Side-chain swaps in an antibody Fv modelled against the thioesterase YbgC

The surface covered by the binder consisted mainly of two loops of YbgC, an acyl-CoA thioester hydrolase from Alphaproteobacteria, with the adjoining ends of helices and strands. It presented several tyrosines, a methionine and some acidic side chains. Every structure and binding effect described here was predicted by computation, and none was measured.

Target sequence: MTHSHPVRVYYEDTDMAGIVYYANYLKFIERGRSEWVRGLGVDQAQMKATGGGVFAVRRVVADYRAPAVYDDLLEVRTRYLSHSGARLILHQAVLRGAKLLFEAEVTLVCISDAGRPIPLPERLVAEIGKNPPQEAE

Starting Fv: VH: QVQLVQSGAEVKKPGASVKVSCKASGYTSTGHALNWMRQAPGQGLEWMGWIVPMEGWIKYADKFQGRVTFTLDTSISTAYMELSRLRSDDTAVYYCARQVKINNKWSEYWGQGTLVTVSS VL: DVVMTQSPLSLPVTLGQPASISCRSSQSLVNSDGKGLVHWYLQKPGQSPQLLIYKVSNRASGVPDRFSGSGSGTDFTLKISRVEAEDVGVYYCMQVHKSTLTFGQGTKLEIK

Predicted complex (target, then binder):
Amino acid sequence: MTHSHPVRVYYEDTDMAGIVYYANYLKFIERGRSEWVRGLGVDQAQMKATGGGVFAVRRVVADYRAPAVYDDLLEVRTRYLSHSGARLILHQAVLRGAKLLFEAEVTLVCISDAGRPIPLPERLVAEIGKNPPQEAE
Amino acid sequence: QVQLVQSGAEVKKPGASVKVSCKASGYTSTGHALNWMRQAPGQGLEWMGWIVPMEGWIKYADKFQGRVTFTLDTSISTAYMELSRLRSDDTAVYYCARQVKINNKWSEYWGQGTLVTVSS
Amino acid sequence: DVVMTQSPLSLPVTLGQPASISCRSSQSLVNSDGKGLVHWYLQKPGQSPQLLIYKVSNRASGVPDRFSGSGSGTDFTLKISRVEAEDVGVYYCMQVHKSTLTFGQGTKLEIK
């Protein structure tokens, strides 16, 4: 099931012409991931506090398809793809209405306070197992 | 050192077209907008449009829609502005300007300007 | 269509005194962040324009701290706390609205 999170483009997200600076799409999708995890019932602050680790981004493969501009209302979509051990792979997209502006495949790693890879939290794995990954569309 | 160097002055007759070049040196970015402006003699600045080199995203000012075309030749780091069906009131200095983000702050570099004179 | 109106159009100033230039937009660009996308430029005699202030209040690199920008809604101001001889030229505000850029008509600053 695809998660959706709205993002309003503000001037600080844009260049001087009001066009979203390319690096800021990564900030938008990070917000989408945070809300996706929250929607699965995983409190990341609690997760860290109890020794369940934190997520670090290991890899992003991104396509920039069309511009977003100041005051656009964007939709950040997050979809689970797969996981293995400490790794979690997501598809994320940024849309304006029906128009795809940006998409990425994101690889996350769960890491301990000591910086070592550790297994994904059991609660997270249980929740993604209730909604198995959908084939790419 | 970032520098935008524009083509030399041109004299044109009404009805002709002009193509102004803007070559970047010292820095090339595919994610930053390049703007075109003009300034008629004794007048203020007028925006003509922008192009984002990454995917060629373009916006033309309404006044110039249908008469102006922006193109890029990334192999030589050069942008072009072509204005067609010239009139005497198109006489102006034409500028390119490129935005750059350095040390988390925006900067903007302007070309030296290209005088285009349209006279019968 | 957005119209940017600058005032004054001609600004004679005594060396060392403050100067203020205002720019009014015909249409507010304010939304959830409360700010406009407004920039200020100086064109010194015989030169290309140069950026002074971007996004209302941020000084561009190399711009002295005697220059400051402020404003919101439809009203924006460029201030020079103490005018120096090198500040002579034409000042332009520029507003961005829906990815369209609009310059004010310019303010010519001269030393009396």
């Amino acid at each position: 099931m695809t998660h959706s999170h709205p993002v309003r483009v503000y001037y600080e997200d844009t260049d001087m012409a009001g066009i979203v600076y390319y690096a800021n799409y990564l900030k938008f999708i990070e917000r989408g991931r945070s809300e996706w995890v929250r929607g699965l019932g995983v409190d990341q602050a609690q997760m860290k506090a109890t020794g369940g680790g934190v997520f670090a981004v290991r890899r992003v493969v991104a396509d920039y398809r069309a511009p977003a501009v100041y005051d656009d209302l964007l939709e950040v979509r997050t979809r689970y793809l797969s996981h293995s051990g400490a790794r979690l792979i997501l598809h994320q997209a940024v849309l304006r209405g029906a128009k795809l502006l940006f998409e990425a495949e994101v690889t996350l790693v769960c890491i301990s306070d000591a910086g070592r890879p550790i297994p994904l939290p059991e609660r997270l794995v249980a929740e993604i197992g209730k909604n198995p990954p959908q084939e790419a569309e | 050192q970032v520098q935008l160097v524009q083509s030399g002055a041109e004299v044109k007759k009404p009805g002709a077209s002009v193509k102004v070049s803007c070559k970047a040196s010292g820095y090339t970015s595919t994610g930053h907008a390049l703007n075109w402006m003009r300034q008629a003699p004794g007048q203020g600045l007028e925006w003509m449009g922008w192009i984002v080199p990454m995917e060629g995203w373009i916006k033309y000012a309404d006044k110039f829609q249908g008469r102006v075309t922006f193109t890029l030749d990334t192999s030589i780091s050069t942008a072009y502005m072509e204005l067609s069906r010239l009139r005497s009131d198109d006489t102006a200095v034409y500028y390119c300007a490129r935005q750059v983000k350095i040390n988390n702050k925006w900067s903007e570099y302007w070309g030296q300007g290209t005088l285009v004179t349209v006279s019968s | 269509d957005v119209v940017m109106t600058q005032s004054p159009l001609s600004l004679p100033v005594t060396l060392g005194q403050p100067a203020s230039i205002s720019c009014r937009s015909s249409q507010s660009l304010v939304n959830s962040d409360g700010k406009g996308l407004v920039h200020w430029y100086l064109q010194k005699p015989g030169q290309s324009p140069q950026l002074l202030i971007y996004k209302v209040s941020n000084r561009a690199s190399g711009v002295p701290d005697r220059f400051s920008g402020s404003g919101s809604g439809t009203d924006f101001t460029l201030k020079i706390s103490r005018v120096e001889a090198e500040d002579v030229g034409v000042y332009y505000c520029m507003q961005v609205h829906k990815s369209t850029l609009t310059f004010g008509q310019g303010t010519k600053l001269e030393i009396k």

Numbering runs sequentially along each chain and follows no antibody scheme. Binder residues are marked heavy or light, and unmarked residues belong to the target. Each round was built on and compared with the reference, the best design up to that point.

Round 1 made the swap light G36→S in CDR-L1, which was predicted to strengthen binding. The glycine had only grazed Y11, and the serine grazed both Y11 and Y70. Nearby, the backbone of light S32 gained a hydrogen bond to D71, while some heavy-chain packing on Y21 and R65 was lost. Serine is less flexible than glycine and may have helped by steadying the loop. This design became the reference.

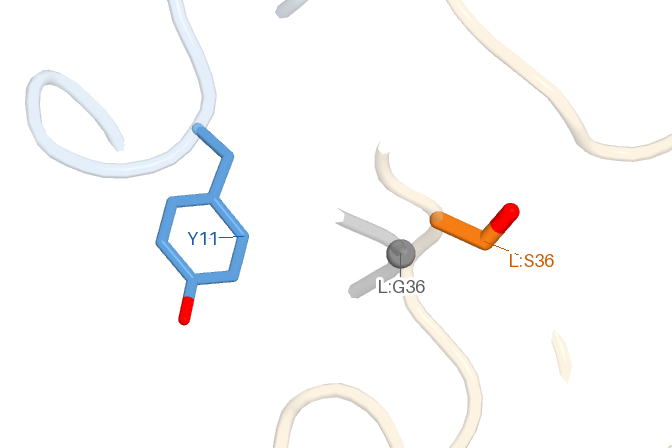
Light G36→S beside target Y11, with the old side chain in gray, the new one in orange and the target in blue. Only one of the repeated predictions is pictured each time, with dashes for its possible hydrogen bonds; the description keeps to bonds found in a majority of the models.

Round 2 combined heavy G31→S and H32→Q in CDR-H1 with heavy E55→L in CDR-H2, and predicted binding was essentially unchanged. The serine rested against Y22, which the glycine had only brushed, while the glutamine and leucine kept their predecessors' contacts with Y21 and Y64, respectively. Heavy V52 lost contact with I19. The swaps were not kept.

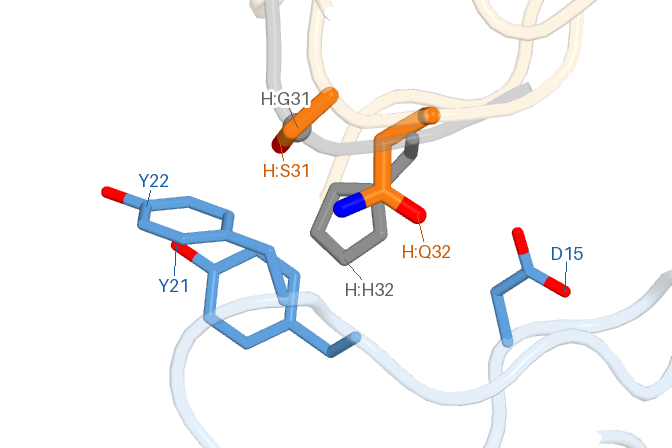
Heavy G31→S and H32→Q with target D15, Y21 and Y22.

In round 3, light D33→E in CDR-L1 was inferior by the score. The aspartate had lain against Y10 and Y70, hydrogen bonding to Y70 and the backbone of Y11. Glutamate held on to Y10 and Y11 but lost both interactions with Y70. Since the charge was the same, the extra methylene probably made for a poorer fit among the tyrosines.

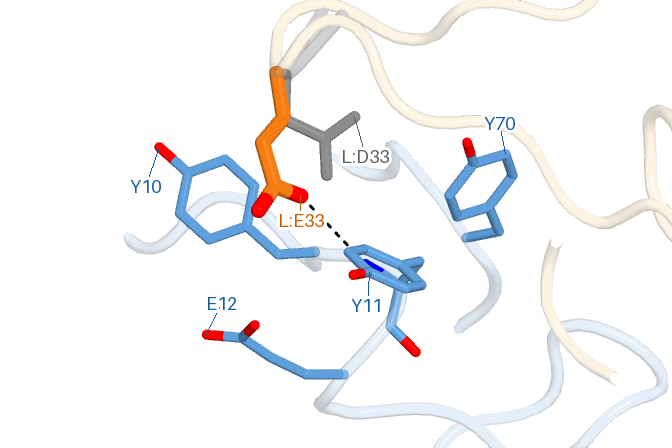
Light D33→E with target Y10, Y11, E12 and Y70.

With heavy A33→Q, W57→M and Q99→N, one swap in each heavy CDR, the round 4 design was predicted to bind much more weakly. The tryptophan had spanned Y64, R65, A66 and P67, whereas methionine reached only P67. The shorter asparagine still touched M16 but lost the hydrogen bond to its backbone and the contact with D15. The new glutamine met I19, and light S32 lost its bonds to D71. Reduced reach at heavy 57 and 99 was a plausible cause, although neither swap was isolated.

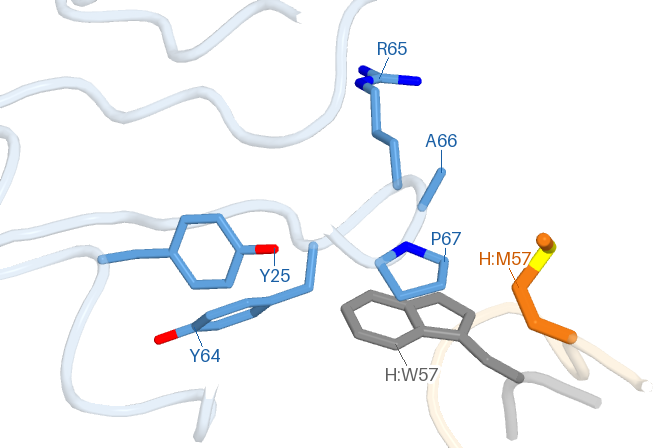
Heavy W57→M with target Y25 and the stretch from Y64 to P67.

Round 5 introduced heavy E55→F in CDR-H2, light K55→H in CDR-L2 and light V96→A in CDR-L3, a set that was superior by the score. Phenylalanine kept the glutamate's contact with Y64 and added Y22, a suitable setting for an aromatic ring. Histidine stayed against Y11 without the lysine's hydrogen bonds to the Y11 and T14 backbone, and alanine still touched A17. Light K35 gained a bond to Y11 and light S99 one to the A17 backbone, while light D33 lost its bond to Y11. All three swaps were carried forward, their separate effects unresolved.

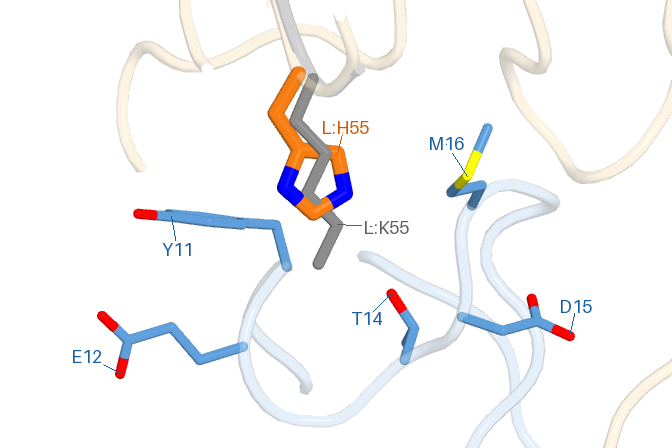
Light K55→H with target Y11, E12, T14, D15 and M16.

Heavy K101→V in CDR-H3 and light S99→D in CDR-L3, paired in round 6, were predicted to weaken binding. The lysine had been in marginal contact with E12, and valine found no consistent partner. Aspartate gave up the serine's bond to the A17 backbone and only skimmed A17 and V69. Placing a charge beside these nonpolar residues may have been costly, as may making the binder more negative against an acidic site.

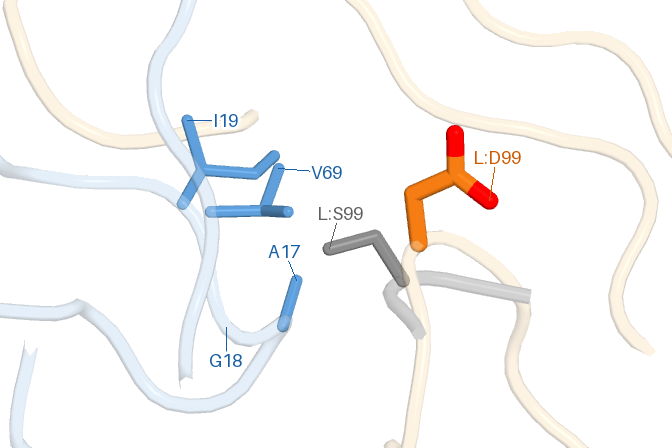
Light S99→D with target A17, G18, I19 and V69.

Round 7 paired heavy W57→V with light D33→L and was far inferior by the score. The swaps removed the ring covering Y64 through P67 and the carboxylate bonded to Y70. The Fv could not be placed reliably on the target, so the new contacts were unknown. Disturbing both chains' footholds at once may have been responsible.

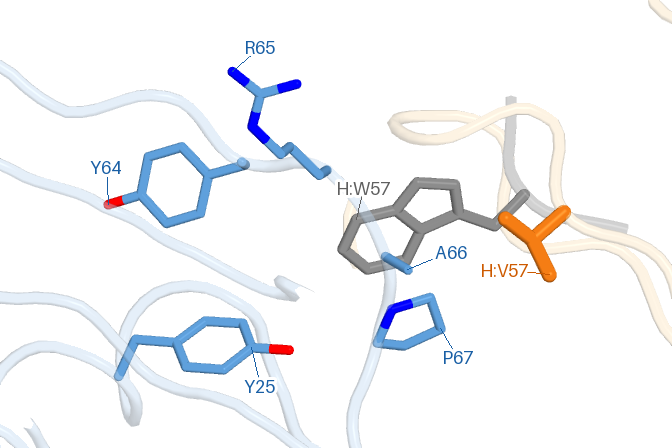
The heavy W57→V site with target Y25, Y64, R65, A66 and P67.

The single swap of round 8, heavy F55→Y, was predicted to weaken binding. Tyrosine contacted Y22 and Y64 just as phenylalanine had, though heavy S29 lost a hydrogen bond to Y21. The added hydroxyl may have been poorly accommodated, but the ring's own contacts did not explain the result.

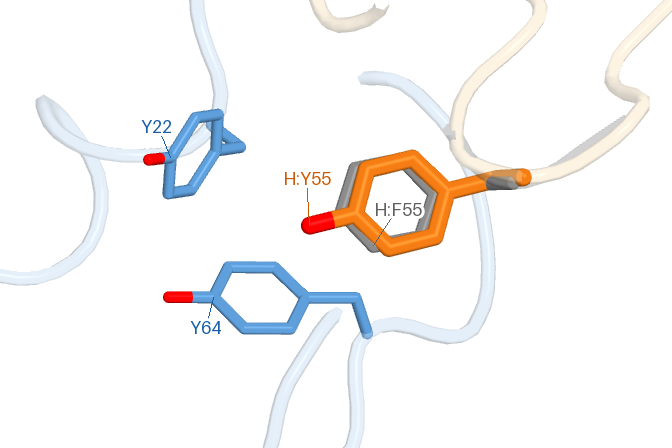
Heavy F55→Y with target Y22 and Y64.

Round 9 joined heavy A33→L in CDR-H1 to the reversion light H55→K, and the design was predicted to bind more tightly. Leucine settled against A17, whereas alanine had only brushed D15 and I19. Lysine restored the hydrogen bonds to the Y11 and T14 backbone, whose carbonyls are natural partners for its amino group. Light D33 regained its bond to Y11, and Y21 gained a bond from heavy H32 and packing from heavy W106. Either swap could have accounted for the gain, and both entered the reference.

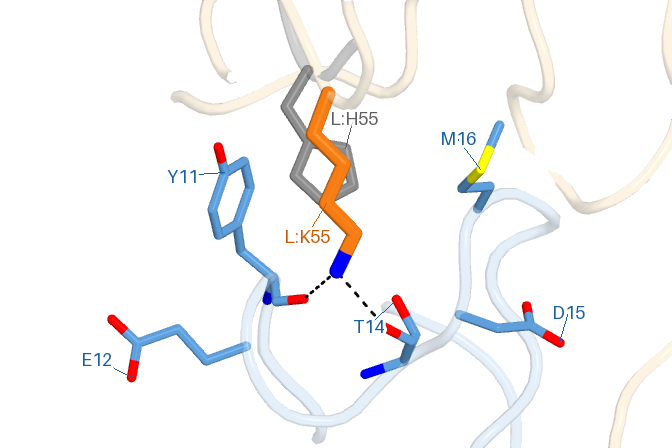
Light H55→K with target Y11, E12, T14, D15 and M16.

In round 10, heavy Q99→E in CDR-H3 with light K35→P and S36→F in CDR-L1 was predicted to weaken binding greatly. Glutamate kept the glutamine's contacts and added a bond to the A17 backbone, but it brought a negative charge close to D15. The proline still lay on Y11, which the phenylalanine hardly reached, and their loop lost hydrogen bonds to D71 and Y11. Charge repulsion and loop distortion were both likely contributors.

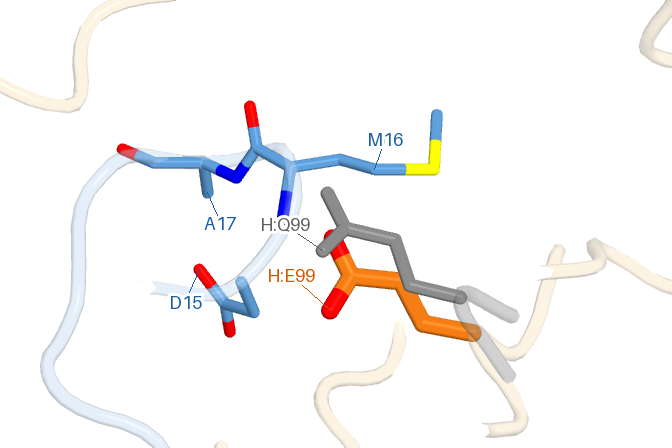
Heavy Q99→E with target D15, M16 and A17.

Light S32→D, the CDR-L1 swap of round 11, was inferior by the score. Serine had bonded to D71 through both side chain and backbone. Aspartate lost those bonds, leaned on Y10 and left its carboxylate near that of D71. Neighboring light N31 and light D33 also lost packing, consistent with repulsion shifting the loop.

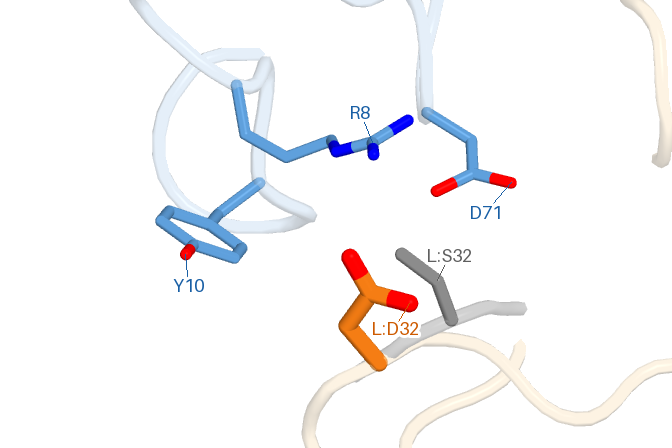
Light S32→D with target R8, Y10 and D71.

Round 12 tested light S99→F, and the variant was predicted to bind more weakly. The ring exchanged the serine's bond to A17 for nonpolar contact with G18, I19 and V69. However, heavy L33 came away from A17 and heavy W57 from Y64 and R65, suggesting that the added bulk displaced the heavy chain.

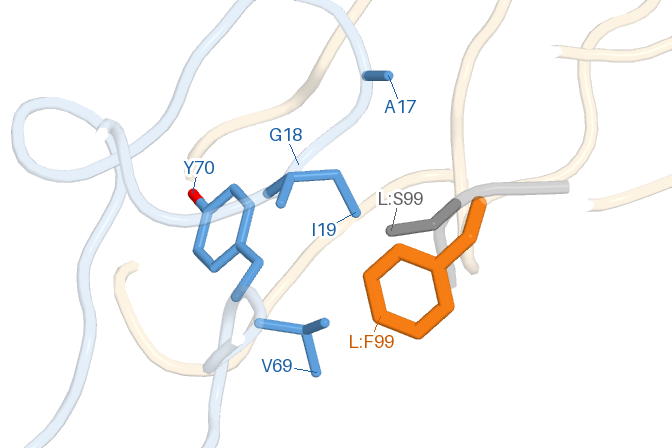
Light S99→F with target A17, G18, I19, V69 and Y70.

The round 13 set of light D33→E and L37→W in CDR-L1 and light K55→R in CDR-L2 was inferior by the score. Where leucine had touched only Y70, tryptophan also reached Y11, M16 and G18 and bonded to T14 and the D15 backbone. Arginine kept the bonds to the Y11 and T14 backbone and added a salt bridge with E12, and glutamate retained Y70 this time. These local gains did not explain the outcome. The cost may have fallen on the heavy chain, which lost packing on D15, A17 and R65.

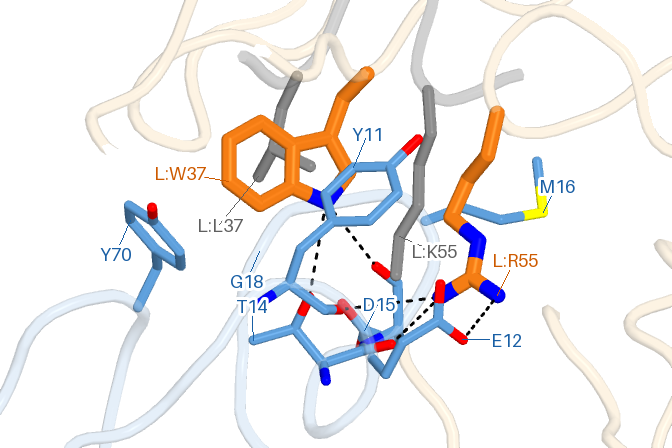
Light L37→W and K55→R with target Y11, E12, T14, D15, M16, G18 and Y70.

In round 14, heavy W106→F in CDR-H3 left predicted binding about the same. Phenylalanine preserved the packing on D15 and M16 but lost Y21 and the hydrogen bond to the T14 backbone. Heavy H32 also lost its bond to Y21, and heavy L33 its contact with A17. A smaller ring apparently sufficed, although the reference kept its tryptophan.

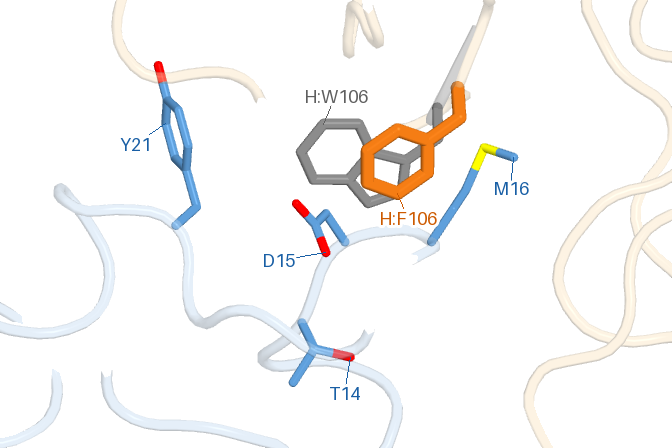
Heavy W106→F with target T14, D15, M16 and Y21.

Round 15 brought together heavy G31→L, light L37→Y and light K55→F, giving a design predicted to bind far more weakly. The new leucine in CDR-H1 made no lasting contact with the target. Tyrosine added packing on Y11 and G18 and a bond to T14. Phenylalanine lay against Y11 and M16 but could not replace the lysine's hydrogen bonds. Histidine had also lacked those bonds in round 5, so their loss was probably not the whole explanation, and crowding may have contributed.

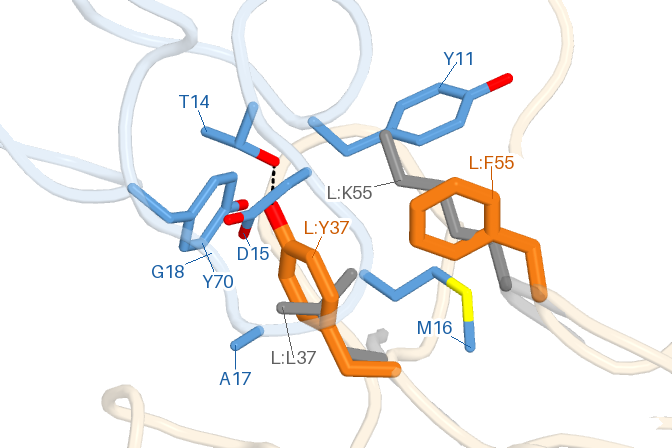
Light L37→Y and K55→F with target Y11, T14 through G18, and Y70.

Heavy W57→V, light S36→I and light S99→M were together predicted to weaken binding in round 16. Valine retained only P67 from the tryptophan's footprint, while heavy F55 took up R65 and A66 and lost Y22. Isoleucine scarcely met Y11, and methionine traded the bond to A17 for contact with G18, I19 and V69. As in rounds 4 and 7, removal of the tryptophan was a likely but unisolated cause.

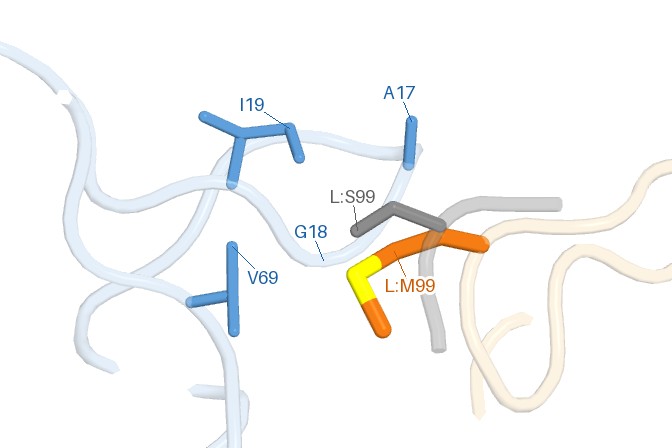
Light S99→M with target A17, G18, I19 and V69.

Round 17 made the swap light S99→T, which was about level with the reference by the score and was not kept. Threonine also lost the bond to A17 and touched G18, I19 and V69, but it left the other contacts intact. This suggested that the serine's hydrogen bond was replaceable, provided the side chain stayed small and neutral.

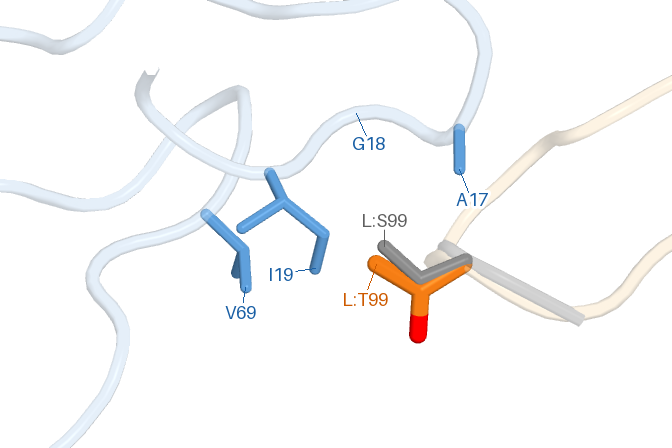
Light S99→T with target A17, G18, I19 and V69.

The best design overall was the reference set in round 9, which was predicted to bind far more tightly than the starting Fv. It differed from the start by heavy A33→L, heavy E55→F, light G36→S and light V96→A.

Final Fv: VH: QVQLVQSGAEVKKPGASVKVSCKASGYTSTGHLLNWMRQAPGQGLEWMGWIVPMFGWIKYADKFQGRVTFTLDTSISTAYMELSRLRSDDTAVYYCARQVKINNKWSEYWGQGTLVTVSS VL: DVVMTQSPLSLPVTLGQPASISCRSSQSLVNSDGKSLVHWYLQKPGQSPQLLIYKVSNRASGVPDRFSGSGSGTDFTLKISRVEAEDVGVYYCMQAHKSTLTFGQGTKLEIK

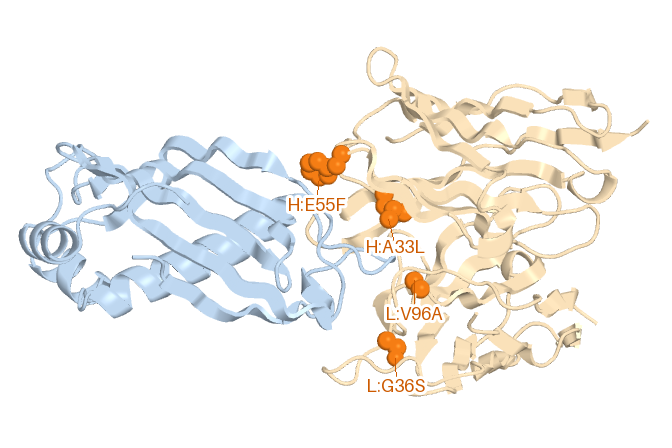
The final complex, with the target in pale blue, the binder in pale orange and the side chains that differ from the start as orange spheres.

Taken together, the predictions favored a heavy chain that supplied broad nonpolar contact: tryptophan at heavy 57 across Y64 to P67, phenylalanine at heavy 55 against Y22 and Y64, and either ring at heavy 106 over D15 and M16. Neutral glutamine at heavy 99 bonded to the M16 backbone, and leucine at heavy 33 and alanine at light 96 flanked A17. On the light chain, the predictions favored compact polar residues, namely serine at light 32 facing D71, aspartate at light 33 beside Y10 and Y70, serine at light 36, and serine or threonine at light 99, along with lysine at light 55 to reach the Y11 and T14 backbone. The preferences at heavy 33, 57 and 99 and light 55 and 96 rested only on combined swaps.

The predictions disfavored new negative charges near D71 or D15, a longer acid at light 33, tyrosine in place of phenylalanine at heavy 55, and smaller side chains at heavy 57. Designs with large rings at light 37 or 99 were also predicted to bind more weakly, gaining contacts locally while losing others across the interface.